A binder for this site on dephospho-CoA kinase from candidate division Zixibacteria faced a mixed chemical problem: covering exposed hydrophobic side chains while satisfying the charges and backbone groups between them. The starting design was a nanobody, numbered here sequentially along its chain, and each round mutated the best design so far, called the template. All structures and binding changes were computed predictions, not measurements.

Target sequence: MAGGQMTVIGLTGGPGTGKSLAARYLADKGAIILSGDQAGKRAVEEYPAVLRSLEKTFGNAILNTDGTLNRRMMGRIAFSDPEAHQKLNEIVHPRLLKILKSDLKKAKSKLIVIDAALIFEWGVADWCDYILVVIARRDIRLKRLKSQGLSRREAEDRIGSQIPDREKAALADYVIENNGTKASLKKNIDRFVKLLP

Starting nanobody: QVQLVESGGGLVQAGGSLRLSCAASGSISAFSTMGWYRQAPGKQREVVATSFPGGIAYYADSVKGRFTISRDNDKNTVDLQMNNLKPEDTADYYCRANMNFFGGDSAAYWGQGTQVTVSS

This is the structural model for those sequences.
Amino acid sequence: MAGGQMTVIGLTGGPGTGKSLAARYLADKGAIILSGDQAGKRAVEEYPAVLRSLEKTFGNAILNTDGTLNRRMMGRIAFSDPEAHQKLNEIVHPRLLKILKSDLKKAKSKLIVIDAALIFEWGVADWCDYILVVIARRDIRLKRLKSQGLSRREAEDRIGSQIPDREKAALADYVIENNGTKASLKKNIDRFVKLLP
Amino acid sequence: QVQLVESGGGLVQAGGSLRLSCAASGSISAFSTMGWYRQAPGKQREVVATSFPGGIAYYADSVKGRFTISRDNDKNTVDLQMNNLKPEDTADYYCRANMNFFGGDSAAYWGQGTQVTVSS
């Protein structure tokens, strides 16, 4: 009784590990990708109550002239003030999770990937049949982040602000080290998919 | 303002026990993870234990089976029960809390630390 059963993969990894490229390779293998980042954006863009709550909390300086969220300004406020950071999270996070859960319920594919750096931190690991983490050496991660326009200090802060890769790797079902070429990563993703039931 | 205040450190004989407590001020309910880190003289800070939502916990290999992390969201605390302490557990112990943003961003908050000394 081999099935058309659905397999849900939690895909995670820290800044500079190449998680986004891994997600693209999984999509190339037919996976439906449910992006945490996109769910967060949709929570604000598609749900006026969320945007209204943000405006009530932070004032209208966070809005563009057309009434949409000024994400750069909101980011500036949230990162400069821990209380603002927390309030932003409390307003957006519940809707973000509802979007992801609804998309998961609607998805029709043998392979579904929840693509989020914060799978464990959001408490959604139990939505997944397997967790795949992408890790990389620190020097490689720093180099990749710098090529994306971050200073060394900014790259170090991004890496240090998240739970270390070692903890995620210990909790994951599968680990892919992405220290080499894009072709090597693709090969590892191909192998991973072949291991799924 | 988020503040993390550690307590419970001190001097203890090898084989003994200590319980560290970290009290968070402010709105702790938004923190998705809280944990304990330590830094021994001359060494880099290392993770000891992390408490995730859903009852998931990570422990460093050096403390697994001896230390237990527990979180009380009603009291806004995270505790570390340390049993069968060894001289190599001597370090400054720091509470860490992570506040996570939608879109994958994160911020970390640190306490000032509490000293644990394990004498032989």

## Round 1

The first mutations were S32->H, F101->T and G103->M. Binder S32 lay against target E121, F101 nestled among target A78, F79, H85 and L88, and G103 grazed target D37 and W122.

When it came to this trio, predicted binding got worse, and the template stayed. No reliable pose emerged, although losing the well-packed ring at 101 was a plausible cost.

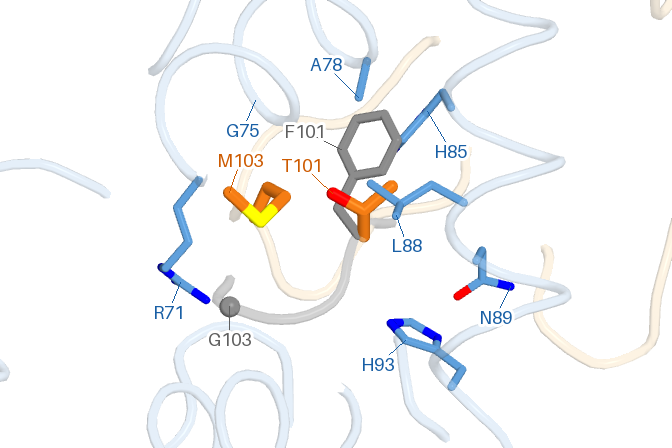
F101->T and G103->M are shown near target A78, H85 and L88, with old side chains gray, new ones orange and target residues blue. Each close-up shows one of several predicted models, with close polar atoms joined by dashes; the text goes by what most predictions agree on, which may be fewer bonds.

## Round 2

Next came A57->M, R96->H and D105->Y. Binder A57 brushed target L171, R96 hydrogen-bonded to the target backbone at G160, S161 and Q162, and D105 rested on target F79.

The set was flagged for a large predicted affinity loss and dropped. Its pose was uncertain, but histidine may have been too short to replace arginine's hydrogen bonds.

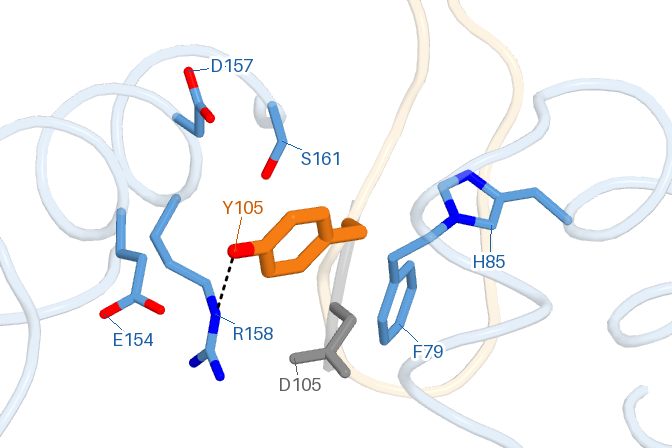
D105->Y is shown near target F79, H85 and S161.

## Round 3

This round combined A30->G, F102->W and A107->K. Binder A30 touched target Q86, F102 sat against target G40, L88 and V92, and A107 scarcely reached target S161.

With these mutations, predicted binding went up, and the variant became the template. W102 kept phenylalanine's partners and added target R71 and L96, K107 hydrogen-bonded to the backbone of target F79, and G30 only grazed target Q86. The larger indole probably filled its pocket better, though no single mutation could be credited.

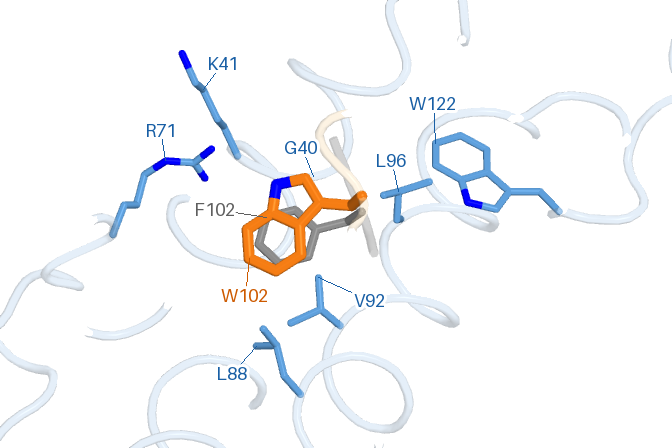
F102->W is shown among target G40, R71, L88, V92 and L96.

## Round 4

G30->R, P53->T and S106->L followed. Binder G30 skimmed target Q86, P53 lay on target E121 and G123, and S106 hydrogen-bonded to the backbone of target S161.

The substitutions reduced predicted affinity and were discarded. R30 and T53 each gained a hydrogen bond, and L106 met target L118, E121, Q162 and I163. Losing the S106 hydroxyl, along with binder S29's bond to target Q86, may have outweighed these additions.

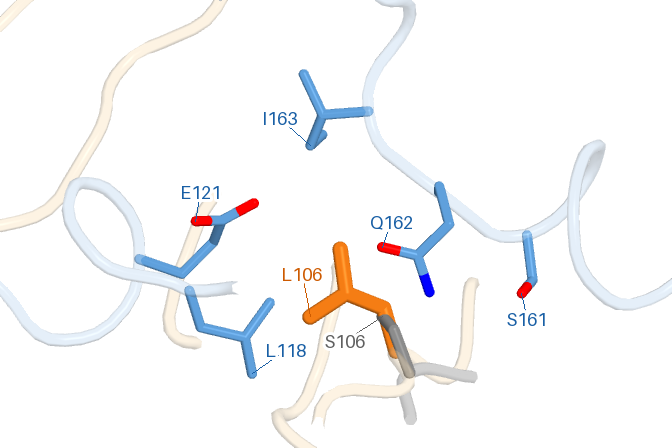
S106->L is shown beside target L118, S161, Q162 and I163.

## Round 5

The mutations were T50->Y, A57->F and N98->S. Binder T50 hydrogen-bonded to target E167, A57 grazed target L171, and N98 bonded to the backbone of target S161.

For this combination, modelled binding got far worse, and the template stood. With no dependable pose, crowding by the new rings and loss of hydrogen bonds remained only possibilities.

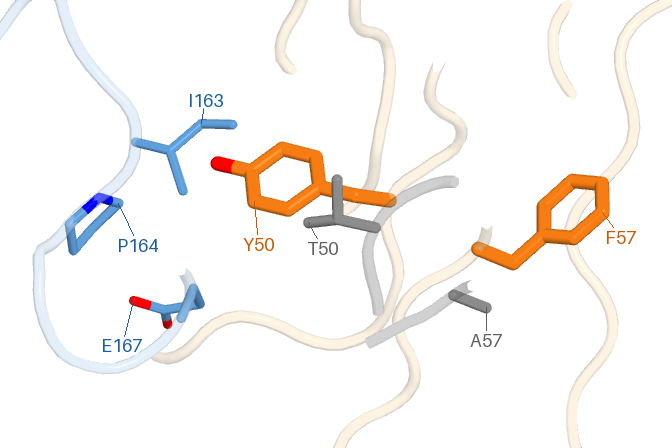
T50->Y and A57->F are shown near target I163, P164 and E167.

## Round 6

This variant carried I28->Y, S32->Y and R96->Q. Binder I28 touched target E83, S32 touched target E121, and R96 bonded to the target backbone from G160 to Q162.

The prediction flagged a large affinity loss, and none was kept. The variant could not be placed reliably. As in round 2, replacing R96 was a suspect, but was not isolated.

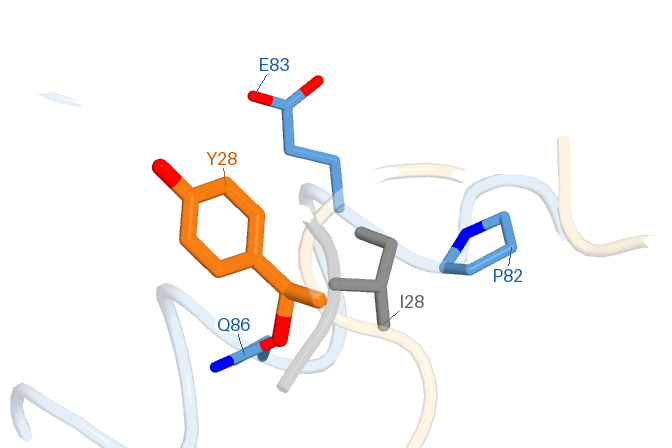
I28->Y is shown near target P82, E83 and Q86.

## Round 7

S32->N, I56->L and Y109->F were tried together. The original residues contacted target E121, L171 and P82, respectively.

Making these changes raised predicted binding, giving a new template. N32 stayed against target E121, L56 reached target F120 as well as L171, and F109 left target P82 to graze F79. Leucine's different branching may have suited the hydrophobic patch, although contacts also shifted elsewhere.

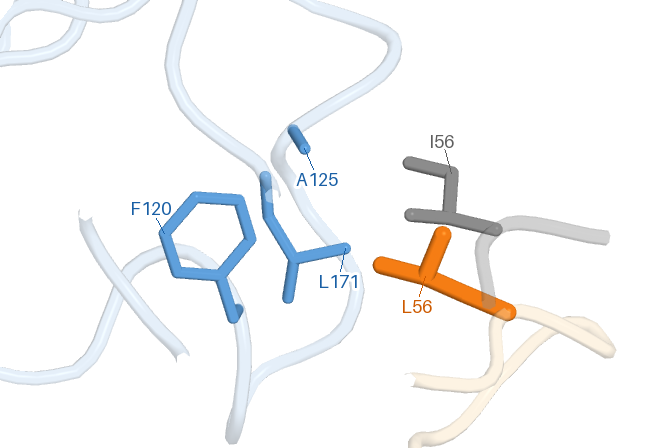
I56->L is shown with target F120, A125 and L171.

## Round 8

The next set was F52->Y, G54->S and D105->E. Binder F52 lay against target F120, I163 and L171, G54 had no steady partner, and D105 touched target F79 and formed a salt bridge with target R71.

The substitutions enhanced predicted affinity and were carried forward. Y52 hydrogen-bonded to target E167, S54 brushed target F120 and G123, and E105 retained the salt bridge. Tyrosine plausibly contributed by pairing a ring for the hydrophobic patch with a hydroxyl for the neighboring carboxylate.

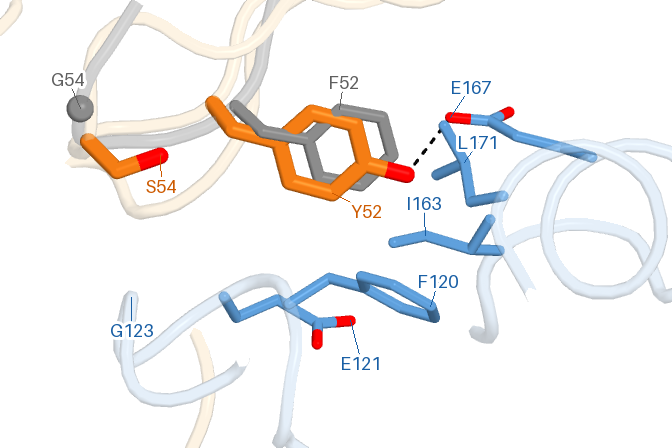
F52->Y and G54->S are shown near target F120, G123, E167 and L171.

## Round 9

P53->S alone replaced a CDR2 proline that rested on target E121.

Here, predicted binding got better, and S53 joined the template. Serine hydrogen-bonded to the backbone of target E121, which proline could not do. That bond probably helped, although T53 had also made one in round 4 without rescuing that combination.

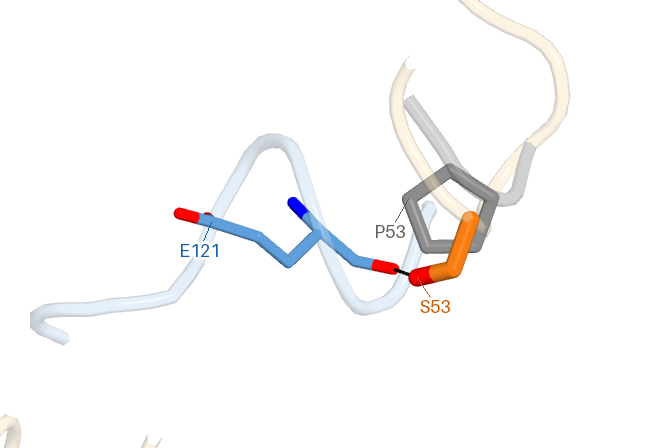
P53->S is shown beside target E121.

## Round 10

S27->Y, S53->R and S54->N replaced three serines. Binder S27 hydrogen-bonded to target E83 and Q86, while S53 and S54 bonded to the target backbone at E121 and F120, respectively.

A large predicted affinity loss was flagged, so the serines stayed. Y27 lay against target P82, E83 and Q86, while R53 and N54 made only glancing contact. None kept its hydrogen bonds, suggesting that small hydroxyl side chains fitted better.

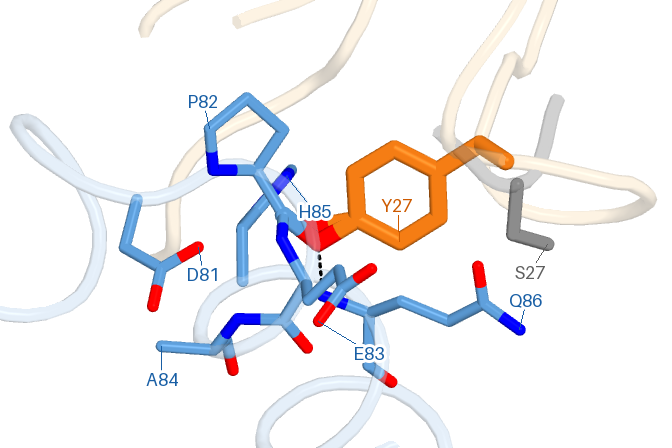
S27->Y is shown near target P82, E83 and Q86.

## Round 11

This round tested S27->D, S29->G and F109->H. Binder S27 bonded to target E83 and Q86, S29 touched target Q86, and F109 grazed target F79.

With these changes, expected binding went down sharply, and the template remained. No trustworthy pose was found, though repulsion between binder D27 and target E83 was conceivable.

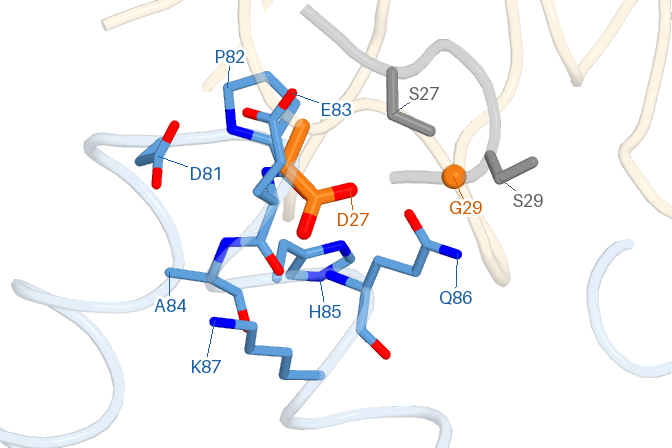
S27->D and S29->G are overlaid on the template's pose near target E83 and Q86.

## Round 12

N32->S restored the starting residue where asparagine touched target E121.

The substitution was about neutral for predicted affinity, and N32 was retained. Serine made the same contact, suggesting that either small polar residue sufficed and that round 7 owed more to its other mutations.

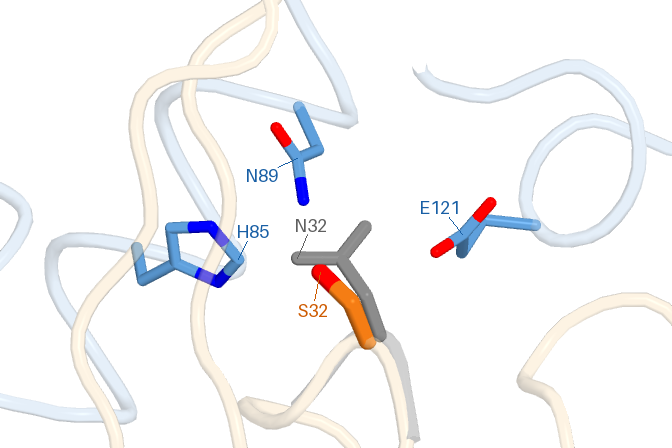
N32->S is shown with target H85, N89 and E121.

## Round 13

S29->A, M99->R and F109->Y came next. Binder S29 touched target Q86, M99 lay among target F79, P82 and H85, and F109 brushed target F79.

As for this set, predicted binding got far worse, and it was dropped. The pose was unresolved. Since earlier templates had tolerated Y109, placing a charge in the largely nonpolar niche around 99 seemed a likelier cause.

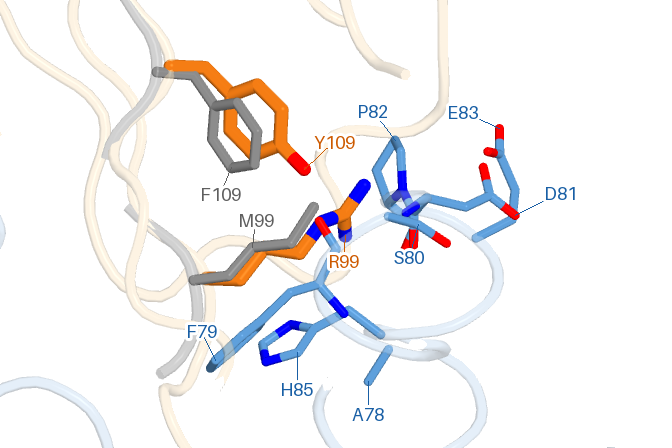
M99->R and F109->Y are overlaid on the template's pose near target F79, P82 and H85.

## Round 14

The mutations were S27->R, Y58->F and E105->D. Binder S27 bonded to target E83 and Q86, Y58 covered target E167, A170 and L171, and E105 paired with target R71.

The model flagged a possible affinity loss, leaving the template unchanged. F58 kept its packing, but R27 lost serine's hydrogen bonds and D105 lacked the salt bridge. Either loss could have mattered, although aspartate had reached target R71 in an earlier template.

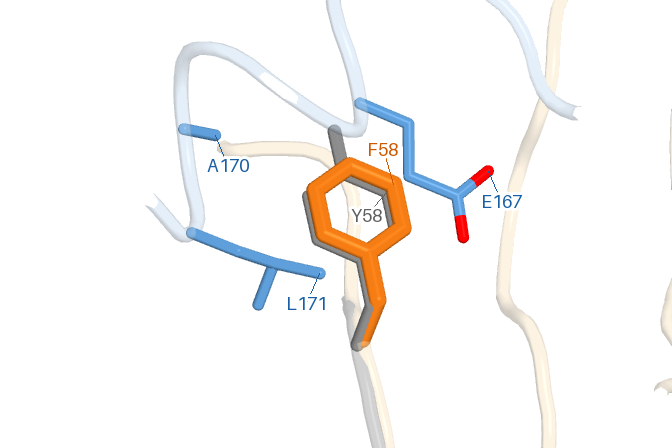
Y58->F is shown against target E167, A170 and L171.

## Round 15

This variant combined L56->F, N100->S and S106->D. Binder L56 touched target F120 and L171, N100 contacted target H85 and L118, and S106 hydrogen-bonded to target S161.

The substitutions greatly reduced predicted affinity and were rejected. S100 preserved its contacts, but F56 lost target F120, and D106 traded the bonds to target S161 for bonding to Q162. As in round 4, removing the S106 hydroxyl may have contributed.

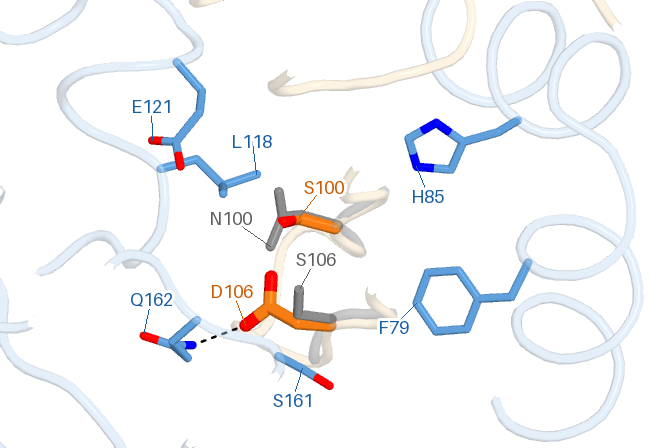
S106->D and N100->S are shown near target H85, L118, S161 and Q162.

## Round 16

M99->L alone altered the side chain lying among target F79, P82 and H85.

Making this change lowered predicted binding, so methionine stayed. Leucine touched the same residues, leaving the result unexplained locally. Binder S27 lost its hold on target E83 and Q86, so the branched side chain may have shifted the neighboring loop.

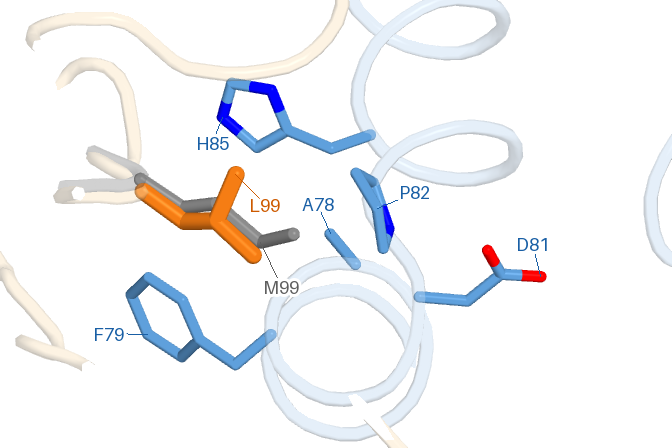
M99->L is shown among target F79, P82 and H85.

## What the target wants from a binder

The best design was the template from round 9, with a confidently modelled interface and far better predicted binding than the start. It carried A30->G, S32->N, F52->Y, P53->S, G54->S, I56->L, F102->W, D105->E, A107->K and Y109->F.

Final nanobody: QVQLVESGGGLVQAGGSLRLSCAASGSISGFNTMGWYRQAPGKQREVVATSYSSGLAYYADSVKGRFTISRDNDKNTVDLQMNNLKPEDTADYYCRANMNFWGGESKAFWGQGTQVTVSS

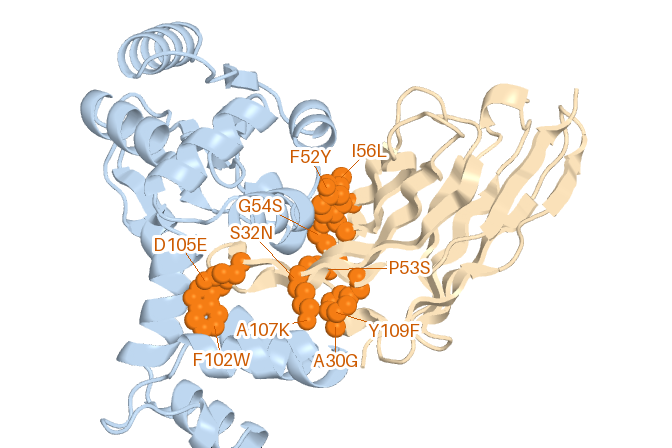
The final complex is shown with the target pale blue, the binder pale orange and side chains differing from the start as orange spheres.

The predictions favored two hydrophobic anchors. In CDR3, methionine at 99 and aromatics at 101 and 102 fitted against the target's helices, with tryptophan reaching target V92 and L96. In CDR2, tyrosine at 52 and leucine at 56 covered target F120 and L171.

Around these, the predictions favored closely fitted polar groups: binder R96, N98 and S106 for the target backbone around S161, serines at 53 and 54 for the target backbone at E121 and F120, hydroxyls at 50 and 52 for target E167, serine at 27 for target Q86, and glutamate at 105 for target R71.

They disfavored leucine at 99 and combinations that removed R96, put a charge at 99, or replaced hydrogen-bonding serines with bulky or charged residues. Because most mutations came in groups, most of these preferences remained inferences.